The surface this nanobody covers, on the dihydroorotate dehydrogenase electron transfer subunit from a TACK group archaeon, centers on a β-strand whose backbone is available for hydrogen bonding. Isoleucine, valine and methionine form a nonpolar patch along the strand and a neighboring loop, with charged side chains around the rim.

Target sequence: MYKKGVLEEVEEINENVRLFKIKHEISADPGQYILIWAPGIGEAPFSISDLYEDVFELLIAKKGKVTGYLFERKPNDIIRFRGPYGRGFSIVKGRAMLIGGGYGAAPFPLLMRRLKEVGSRVDVFLGFKDRGSAIKLKILESMAEKIVITTEDGSMGVKGVITDVIPDSGYDLAYICGKERMAYEILRKIKIDAEVSLERIMRCGLGICGSCALNGFRVCVDGPVFRGKDLMISGEFGKFWRGMNGRKEPI

Starting nanobody: QVQLQESGGGLVQPGGSLRLSCAASGLTFSYHTMGWFRQAPGKEREFVAMITSDDDSTDYADSVKGRFTISRDNGKNTVYLQMDSLKPEDTAVYYCAASKYDWPGVREPELYSSWGQGTQVTVSS

Predicted complex (target, then binder):
């Protein structure tokens, strides 16, 4: 039962990342995701980036066959999707710290919109490999109080990784999006309550197949957003992933 | 609604000094990186100096290191550029700018969202 959205616009963000504007009325919380079906190829999950009127946006990096299919789409093409699914971020009133790695910042526009609606102040910390992979979204600039960028090679912003620049306190909630290893290292360093958006293999979106398992959770229905405390009490987070057969494999 | 107003420009002899000021309003000054840029006739706007919001870290273009000093007074919502040992090649319109990007080395003009009108500095030989 796929919904049909009309692709209205594709904006190139950098050579590997595009912003897709899709016409279809949906209701979603920041941190929720949809599954897009690529005919003859398969499905992949995408976080809702922004949402207004009858348009939603996806920030998509070219990574594989489904994203390759999407990068070949043109305005007025039909995009088939299901969802939204999962639990989104809670919306703190106070000072929020948003920490993103790469395109993991995808849910930040909608999240910041909801944070600003309750009067919260938002500082954004973004980590990239280099200048060419950097993602600068005008909407983040318009809504954030402060933006800090790191690049591993120092070609833009502060040379290093995001843990080199984030404060360990002074915020009511930290919002972490990106690779699981990055999230693990952040959680080890900060003294701030945190929520983390996880990315695991997702096949069904309904909690049935077990491909998304972590610490007895099913990321597709129990997450993708989890409290940092719940993640850190297991020996699995940040160290293992599960293959298509459900077995633990080292990262 | 953001306004940046430069002052302190003028005509000066080589080796002389000037102090530029930039008064800011319509923004939370203590949260903004402040920068100075300059543009000579027929040339692109170039970075001169910047100062961060949190710890007052600074960065300078190589051409002005050791001669120019940027500072800020958050109580007056004002950023300063002390220019010493001025040379004819320092002749330009100097612009104050503000950015939400906050690290030492915010040099790119496109990262600055607010700009002043500029003040002329002329160093005559």
């Amino acid at each position: 039962m796929y919904k049909k959205g009309v692709l209205e616009e594709v904006e190139e963000i950098n050579e590997n990342v595009r912003l897709f504007k899709i016409k279809h009325e949906i209701s979603a919380d920041p941190g929720q995701y949809i599954l897009i079906w690529a005919p003859g190829i398969g499905e992949a999950p995408f976080s809702i980036s922004d949402l207004y009127e009858d348009v939603f946006e996806l920030l998509i990096a070219k990574k594989g066959k489904v994203t390759g299919y999407l990068f070949e789409r043109k305005p007025n093409d039909i995009i088939r999707f299901r969802g939204p699914y999962g639990r989104g971020f809670s919306i703190v009133k106070g000072r929020a710290m948003l920490i993103g790695g790469g395109y993991g910042a995808a849910p930040f526009p909608l999240l910041m919109r909801r944070l600003k609606e309750v009067g919260s102040r938002v500082d954004v910390f973004l980590g990239f490999k280099d200048r060419g992979s950097a993602i600068k979204l005008k909407i983040l600039e318009s809504m954030a109080e402060k933006i800090v960028i790191t690049t591993e090679d120092g070609s833009m912003g502060v040379k290093g990784v995001i843990t080199d620049v984030i404060p360990d306190s002074g915020y009511d909630l930290a919002y972490i999006c990106g690779k699981e290893r990055m999230a693990y290292e952040i959680l080890r360093k900060i003294k701030i309550d945190a929520e983390v958006s996880l990315e695991r293999i997702m096949r069904c979106g309904l909690g049935i197949c077990g491909s998304c398992a972590l610490n007895g959770f099913r990321v597709c229905v129990d997450g993708p957003v989890f409290r940092g405390k719940d993640l850190m009490i297991s020996g699995e987070f940040g160290k293992f992933w599960r293959g298509m057969n459900g077995r633990k494999e080292p990262i | 609604q953001v306004q940046l107003q430069e002052s302190g420009g003028g005509l000066v002899q080589p080796g002389g000094s000037l102090r530029l000021s930039c008064a800011a309003s319509g923004l939370t000054f203590s949260y903004h990186t402040m920068g100075w840029f300059r543009q000579a006739p027929g040339k692109e706007r170039e970075f001169v100096a910047m100062i961060t919001s949190d710890d007052d870290s600074t960065d300078y273009a190589d051409s002005v290191k050791g001669r120019f000093t940027i500072s800020r007074d958050n109580g007056k919502n004002t950023v300063y550029l002390q220019m010493d040992s001025l040379k004819p090649e320092d002749t330009a319109v100097y612009y104050c700018a503000a950015s939400k990007y906050d690290w030492p080395g915010v040099r790119e003009p496109e990262l600055y969202s607010s700009w002043g009108q500029g003040t002329q500095v002329t160093v005559s030989s």

All the structures here are computer models, and every effect on binding is predicted from them, with nothing measured. Residues are numbered sequentially along each chain, without an antibody numbering scheme.

At the start, the binder's CDR3 loop makes most of the contacts. Its Lys100 and Asp102 pair backbone to backbone with target Ile147, while its Tyr101, Trp103 and Leu111 cover the nonpolar patch. Each round mutates the current lead, the best design so far, and is judged against it.

## Round 1: Y31I and Y101K

With Y31I in CDR1 and Y101K in CDR3, predicted affinity falls sharply. Binder Tyr31 normally rests against target Arg121, while binder Tyr101 hydrogen-bonds to target Glu141 and lies over Ile147 and Ile149. The variant cannot be placed reliably on the target, so its contacts are unknown. Lysine plausibly suits those isoleucines poorly, but either mutation could be responsible, and both are dropped.

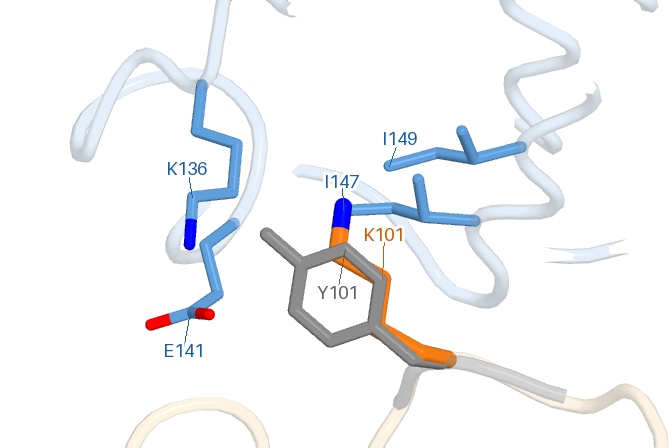
Y101K laid onto the earlier design's pose, with the old side chain in gray, the new one in orange and target Lys136, Glu141, Ile147 and Ile149 in blue. In every panel, a dashed line is a polar contact in that particular model; the discussion ignores those that don't recur across predictions.

## Round 2: L111F

L111F in CDR3 is predicted to bind better and becomes the current lead. Leucine touches only target Met156, whereas phenylalanine also reaches target Lys136. Lysine has a long hydrocarbon stem beneath its charged tip, and the larger ring probably benefits from lying against it.

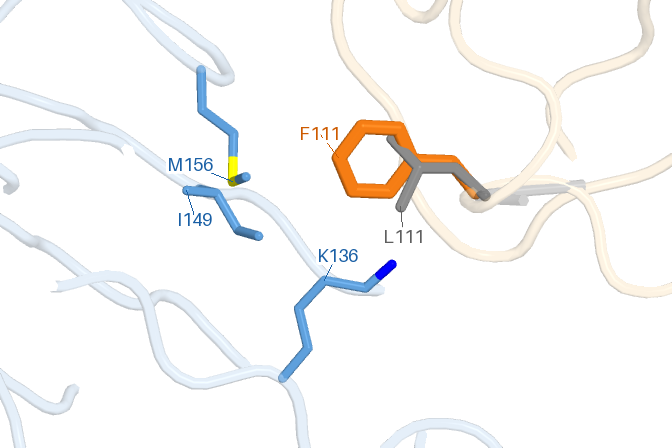
L111F beside target Lys136, Ile149 and Met156.

## Round 3: D102W

The modelled interaction gets weaker with D102W in CDR3, so the current lead keeps Asp102. Both residues lean on target Lys146 and form the backbone hydrogen bond with target Ile147. Elsewhere, binder Glu110 gains a backbone hydrogen bond to target Lys136. Tryptophan finds no new partner in this model, so it may be giving up a negative charge near a lysine for little return.

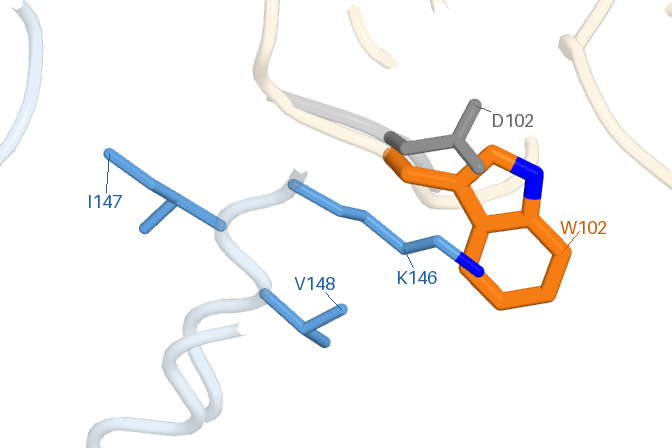
D102W with target Lys146, Ile147 and Val148.

## Round 4: W103Y

W103Y in CDR3 is disfavored by the calculation and set aside. Tryptophan spans target Val148, Ile149, Gly157 and Val158, but the smaller tyrosine misses both valines. Nearby, binder Tyr101 gains contact with target Lys136 and binder Asp102 forms a salt bridge to target Lys146, while binder Glu110 loses its bridge to Lys136. Reduced nonpolar coverage is a likely cost.

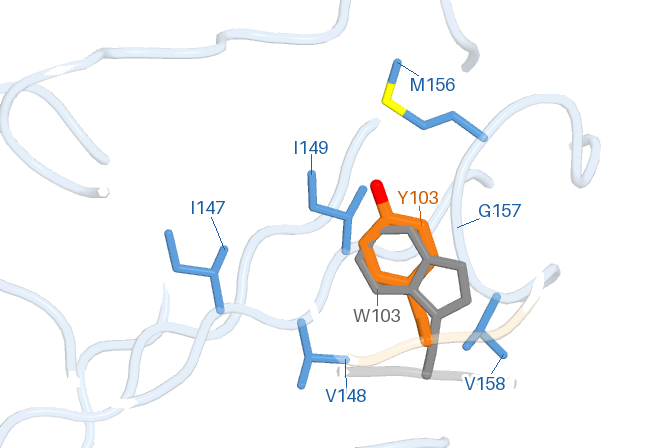
W103Y against target Val148, Ile149, Gly157 and Val158.

## Round 5: Y31R

Predicted affinity rises with Y31R in CDR1, which is carried forward. In the current lead, tyrosine sits against target Arg121 and Glu145. Arginine instead forms salt bridges with target Asp123 and Glu145. It also comes close to the target's positive Arg95, Arg121 and Lys146, but direct pairing with the acids appears to outweigh that repulsion.

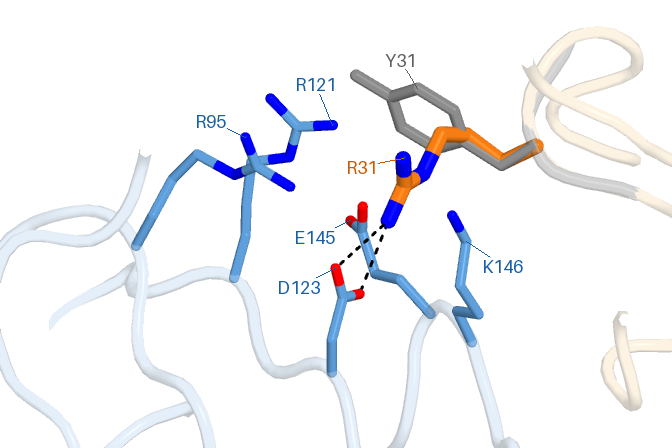
Y31R among target Arg95, Arg121, Asp123, Glu145 and Lys146.

## Round 6: S53N

After S53N in CDR2, predicted affinity decreases, and serine stays. Binder Ser53 only grazes target Lys146, and asparagine makes no lasting contact with the target. So small a difference does not readily explain the result.

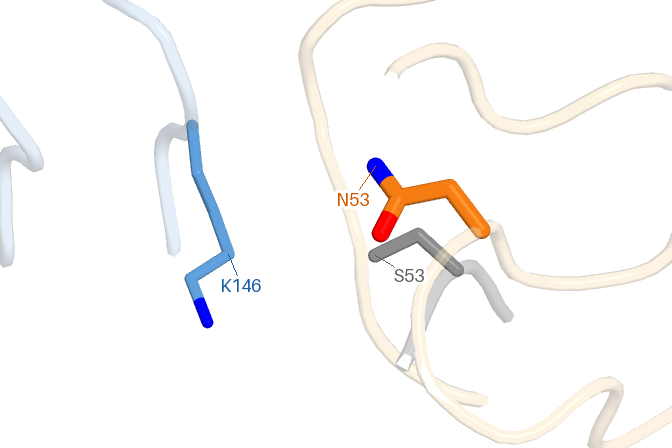
S53N near target Lys146.

## Round 7: Y101R and E110Q

The CDR3 pair Y101R and E110Q is predicted to bind far worse, and neither is kept. Together they remove the ring that meets target Glu141, Ile147 and Ile149, and the charge that bridges to target Arg131 and Lys136. No dependable binding arrangement emerges for the variant, and the two effects cannot be separated.

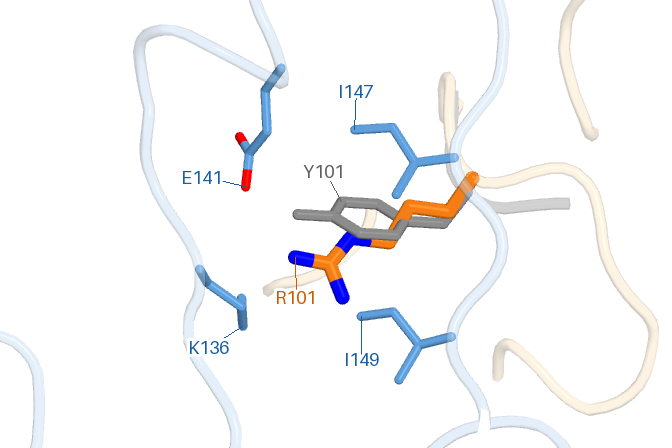
Y101R overlaid on the earlier design's pose, with target Lys136, Glu141, Ile147 and Ile149.

## Round 8: Y101P

With Y101P alone, the modelled interaction gets much weaker, so tyrosine remains. How the variant would sit on the target is uncertain. Proline cannot reproduce tyrosine's hydrogen bond to target Glu141 or its broad cover of the isoleucines. It also constrains the backbone, which could disturb the pairing of binder residues 100 and 102 with the target strand.

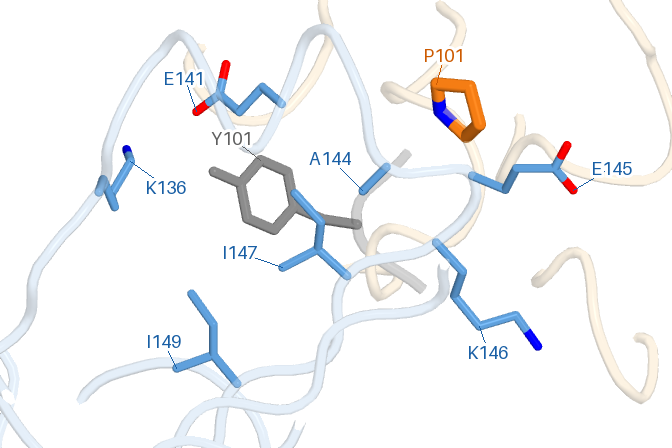
Y101P placed on the earlier design's pose, with target residues including Glu141, Ile147 and Ile149.

## Round 9: S113Y

S113Y in CDR3 is favored by the calculation and joins the current lead. Neither serine nor tyrosine touches the target consistently, so the contacts offer no explanation. An indirect effect on the loop's shape is possible.

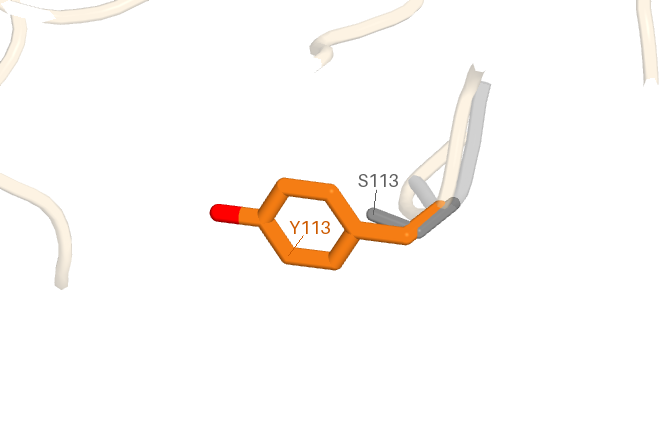
S113Y, with no target residue close enough to be drawn.

## Round 10: S57I and D102W

When S57I in CDR2 is combined with D102W, predicted affinity increases, and both are kept. Binder position 57 has no persistent target contact before or after. Binder Trp102 preserves the contacts with target Lys146 and Ile147, and this time reaches Val148 too. Its neighbor Trp103 trades target Val148 and Val158 for Met156, and binder Glu110 loses its salt bridge to target Lys136.

The two tryptophans seem to share out the nonpolar patch. The contrast with round 3 suggests that context matters, although Arg31, Ile57 and Tyr113 have all entered the binder since then and none can be singled out.

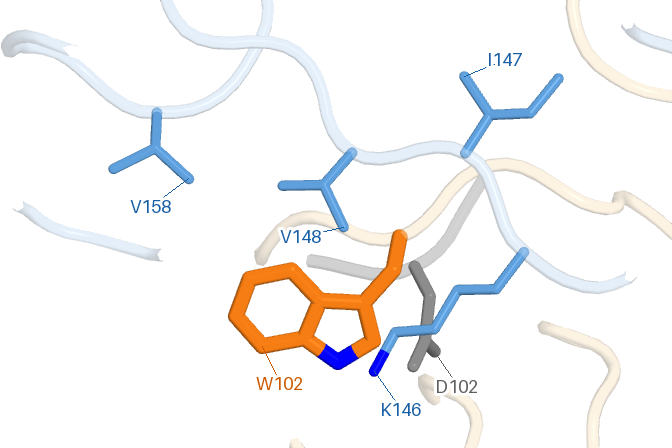
D102W alongside target Lys146, Ile147, Val148 and Val158.

## Round 11: Y101L

Y101L makes predicted affinity fall steeply and is discarded. The model again finds no trustworthy placement for the nanobody. Leucine is nonpolar but lacks tyrosine's flat ring and hydroxyl, which suggests that hydrophobicity alone is insufficient beside target Glu141, Ile147 and Ile149.

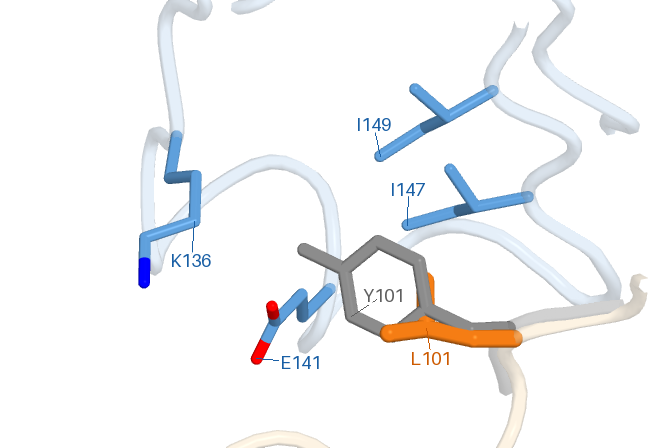
Y101L superimposed on the earlier design's pose, near target Lys136, Glu141, Ile147 and Ile149.

## Round 12: W102D

The reversal W102D is predicted to bind worse, so tryptophan stays. Aspartate forms a salt bridge with target Lys146 but loses Val148, and binder Trp103 returns from target Met156 to Val148 and Val158. Because binder Ile57 is unchanged, this isolates a benefit from Trp102 in the current lead. The paired rings are apparently worth more here than the salt bridge.

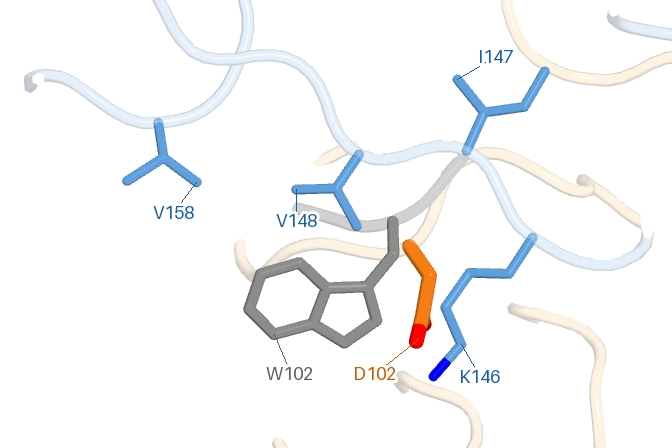
W102D with target Lys146, Ile147, Val148 and Val158.

## Round 13: S53T

S53T in CDR2 is strongly disfavored by the calculation and is not retained. Threonine loses serine's faint contact with target Lys146, and neighboring binder Asp54 loses its salt bridge to the same lysine. Binder Glu110 regains its bridge to target Lys136, without making up the difference. As asparagine is also disfavored, this spot may have room only for a small side chain.

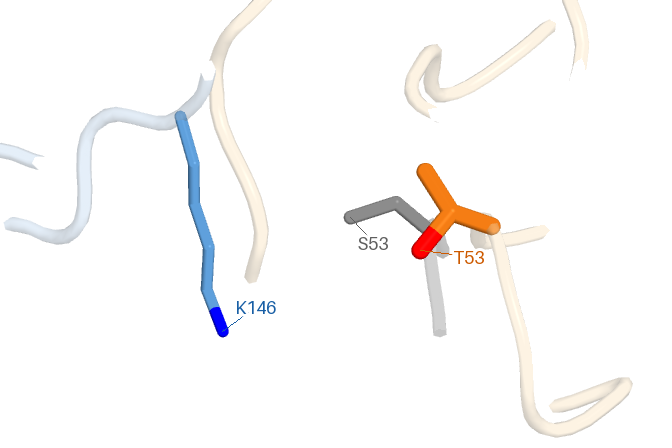
S53T beside target Lys146.

## Round 14: E110L

With E110L in CDR3, the modelled interaction gets stronger, and the variant becomes the current lead. The glutamate it replaces makes only a backbone hydrogen bond to target Lys136, whereas leucine nestles against that residue. Glutamate's salt bridges have come and gone between models, so nonpolar contact with the lysine's stem may be a better use of this position.

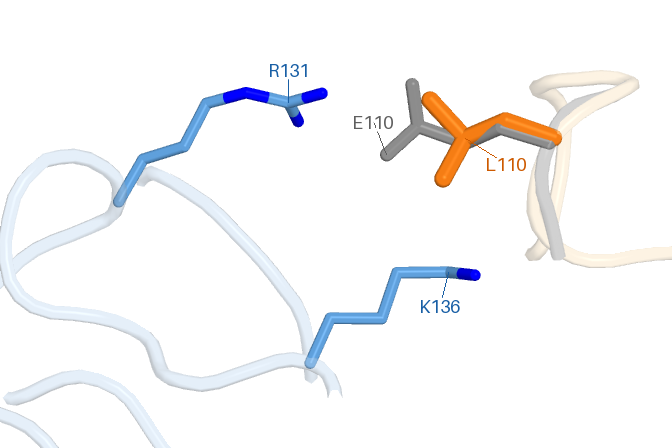
E110L near target Arg131 and Lys136.

## Round 15: R31Y

Restoring tyrosine in CDR1 with R31Y makes predicted affinity decrease greatly, so arginine stays. The salt bridges to target Asp123 and Glu145 and the contact with Lys146 disappear, leaving the ring against target Arg121. Binder Trp103 also loses target Met156, while binder Leu110 gains a backbone hydrogen bond to target Lys136. Together with round 5, this points to the value of charge pairing at binder position 31.

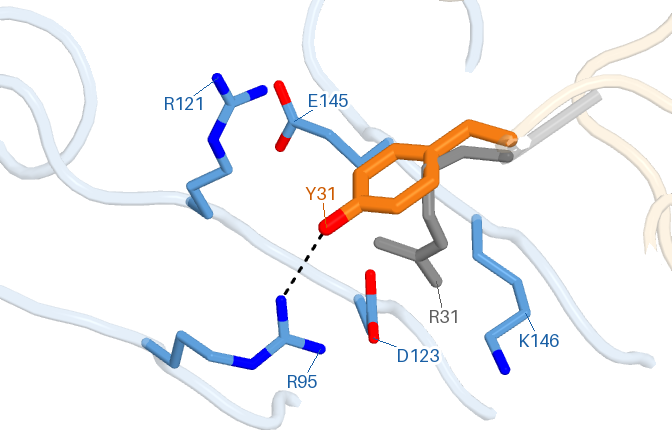
R31Y among target Arg95, Arg121, Asp123, Glu145 and Lys146.

## What this target wants from a binder

The best design overall comes from round 14 and carries Y31R, S57I, D102W, E110L, L111F and S113Y. It is predicted to bind far better than the starting nanobody, and its interface is modelled with confidence.

Final nanobody: QVQLQESGGGLVQPGGSLRLSCAASGLTFSRHTMGWFRQAPGKEREFVAMITSDDDITDYADSVKGRFTISRDNGKNTVYLQMDSLKPEDTAVYYCAASKYWWPGVREPLFYYSWGQGTQVTVSS

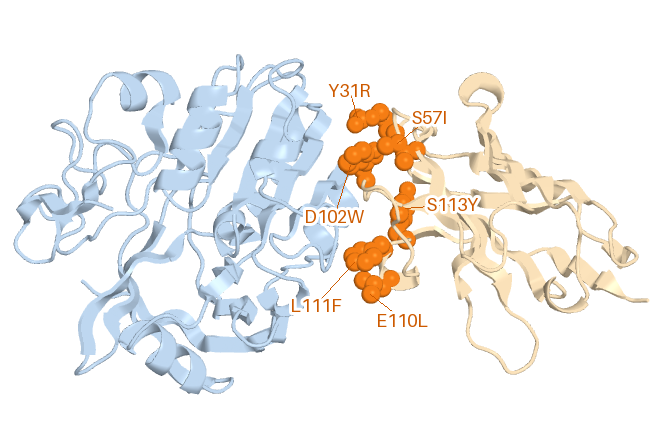
The whole final complex, with the target in pale blue, the binder in pale orange and side chains that differ from the start as orange spheres.

The predictions favor a CDR3 that pairs its backbone with target Ile147 and spreads aromatic side chains over the adjacent patch. Binder Tyr101 appears central, combining nonpolar cover with a hydrogen bond to target Glu141. Tryptophan is preferred to tyrosine at binder position 103, and to aspartate at 102 only in the later background. Binder Leu110 and Phe111 extend the nonpolar contact to target Lys136, with Phe111 also covering Met156.

At the rim, the predictions favor arginine at binder position 31, facing target Asp123 and Glu145, and a small serine at binder position 53. The final model also retains salt bridges from binder Asp54 to target Lys146 and from binder Glu108 to target Arg131, plus hydrogen bonds from binder Lys100 to the target backbone, though these binder positions are never varied. Binder Tyr113 is favored for unclear reasons, and Ile57 is never tested alone.

The changes to avoid, by these predictions, are enlarging binder Ser53, shrinking Trp103, returning Arg31 to tyrosine and replacing Tyr101, since every variant tried without that tyrosine is predicted to bind far worse.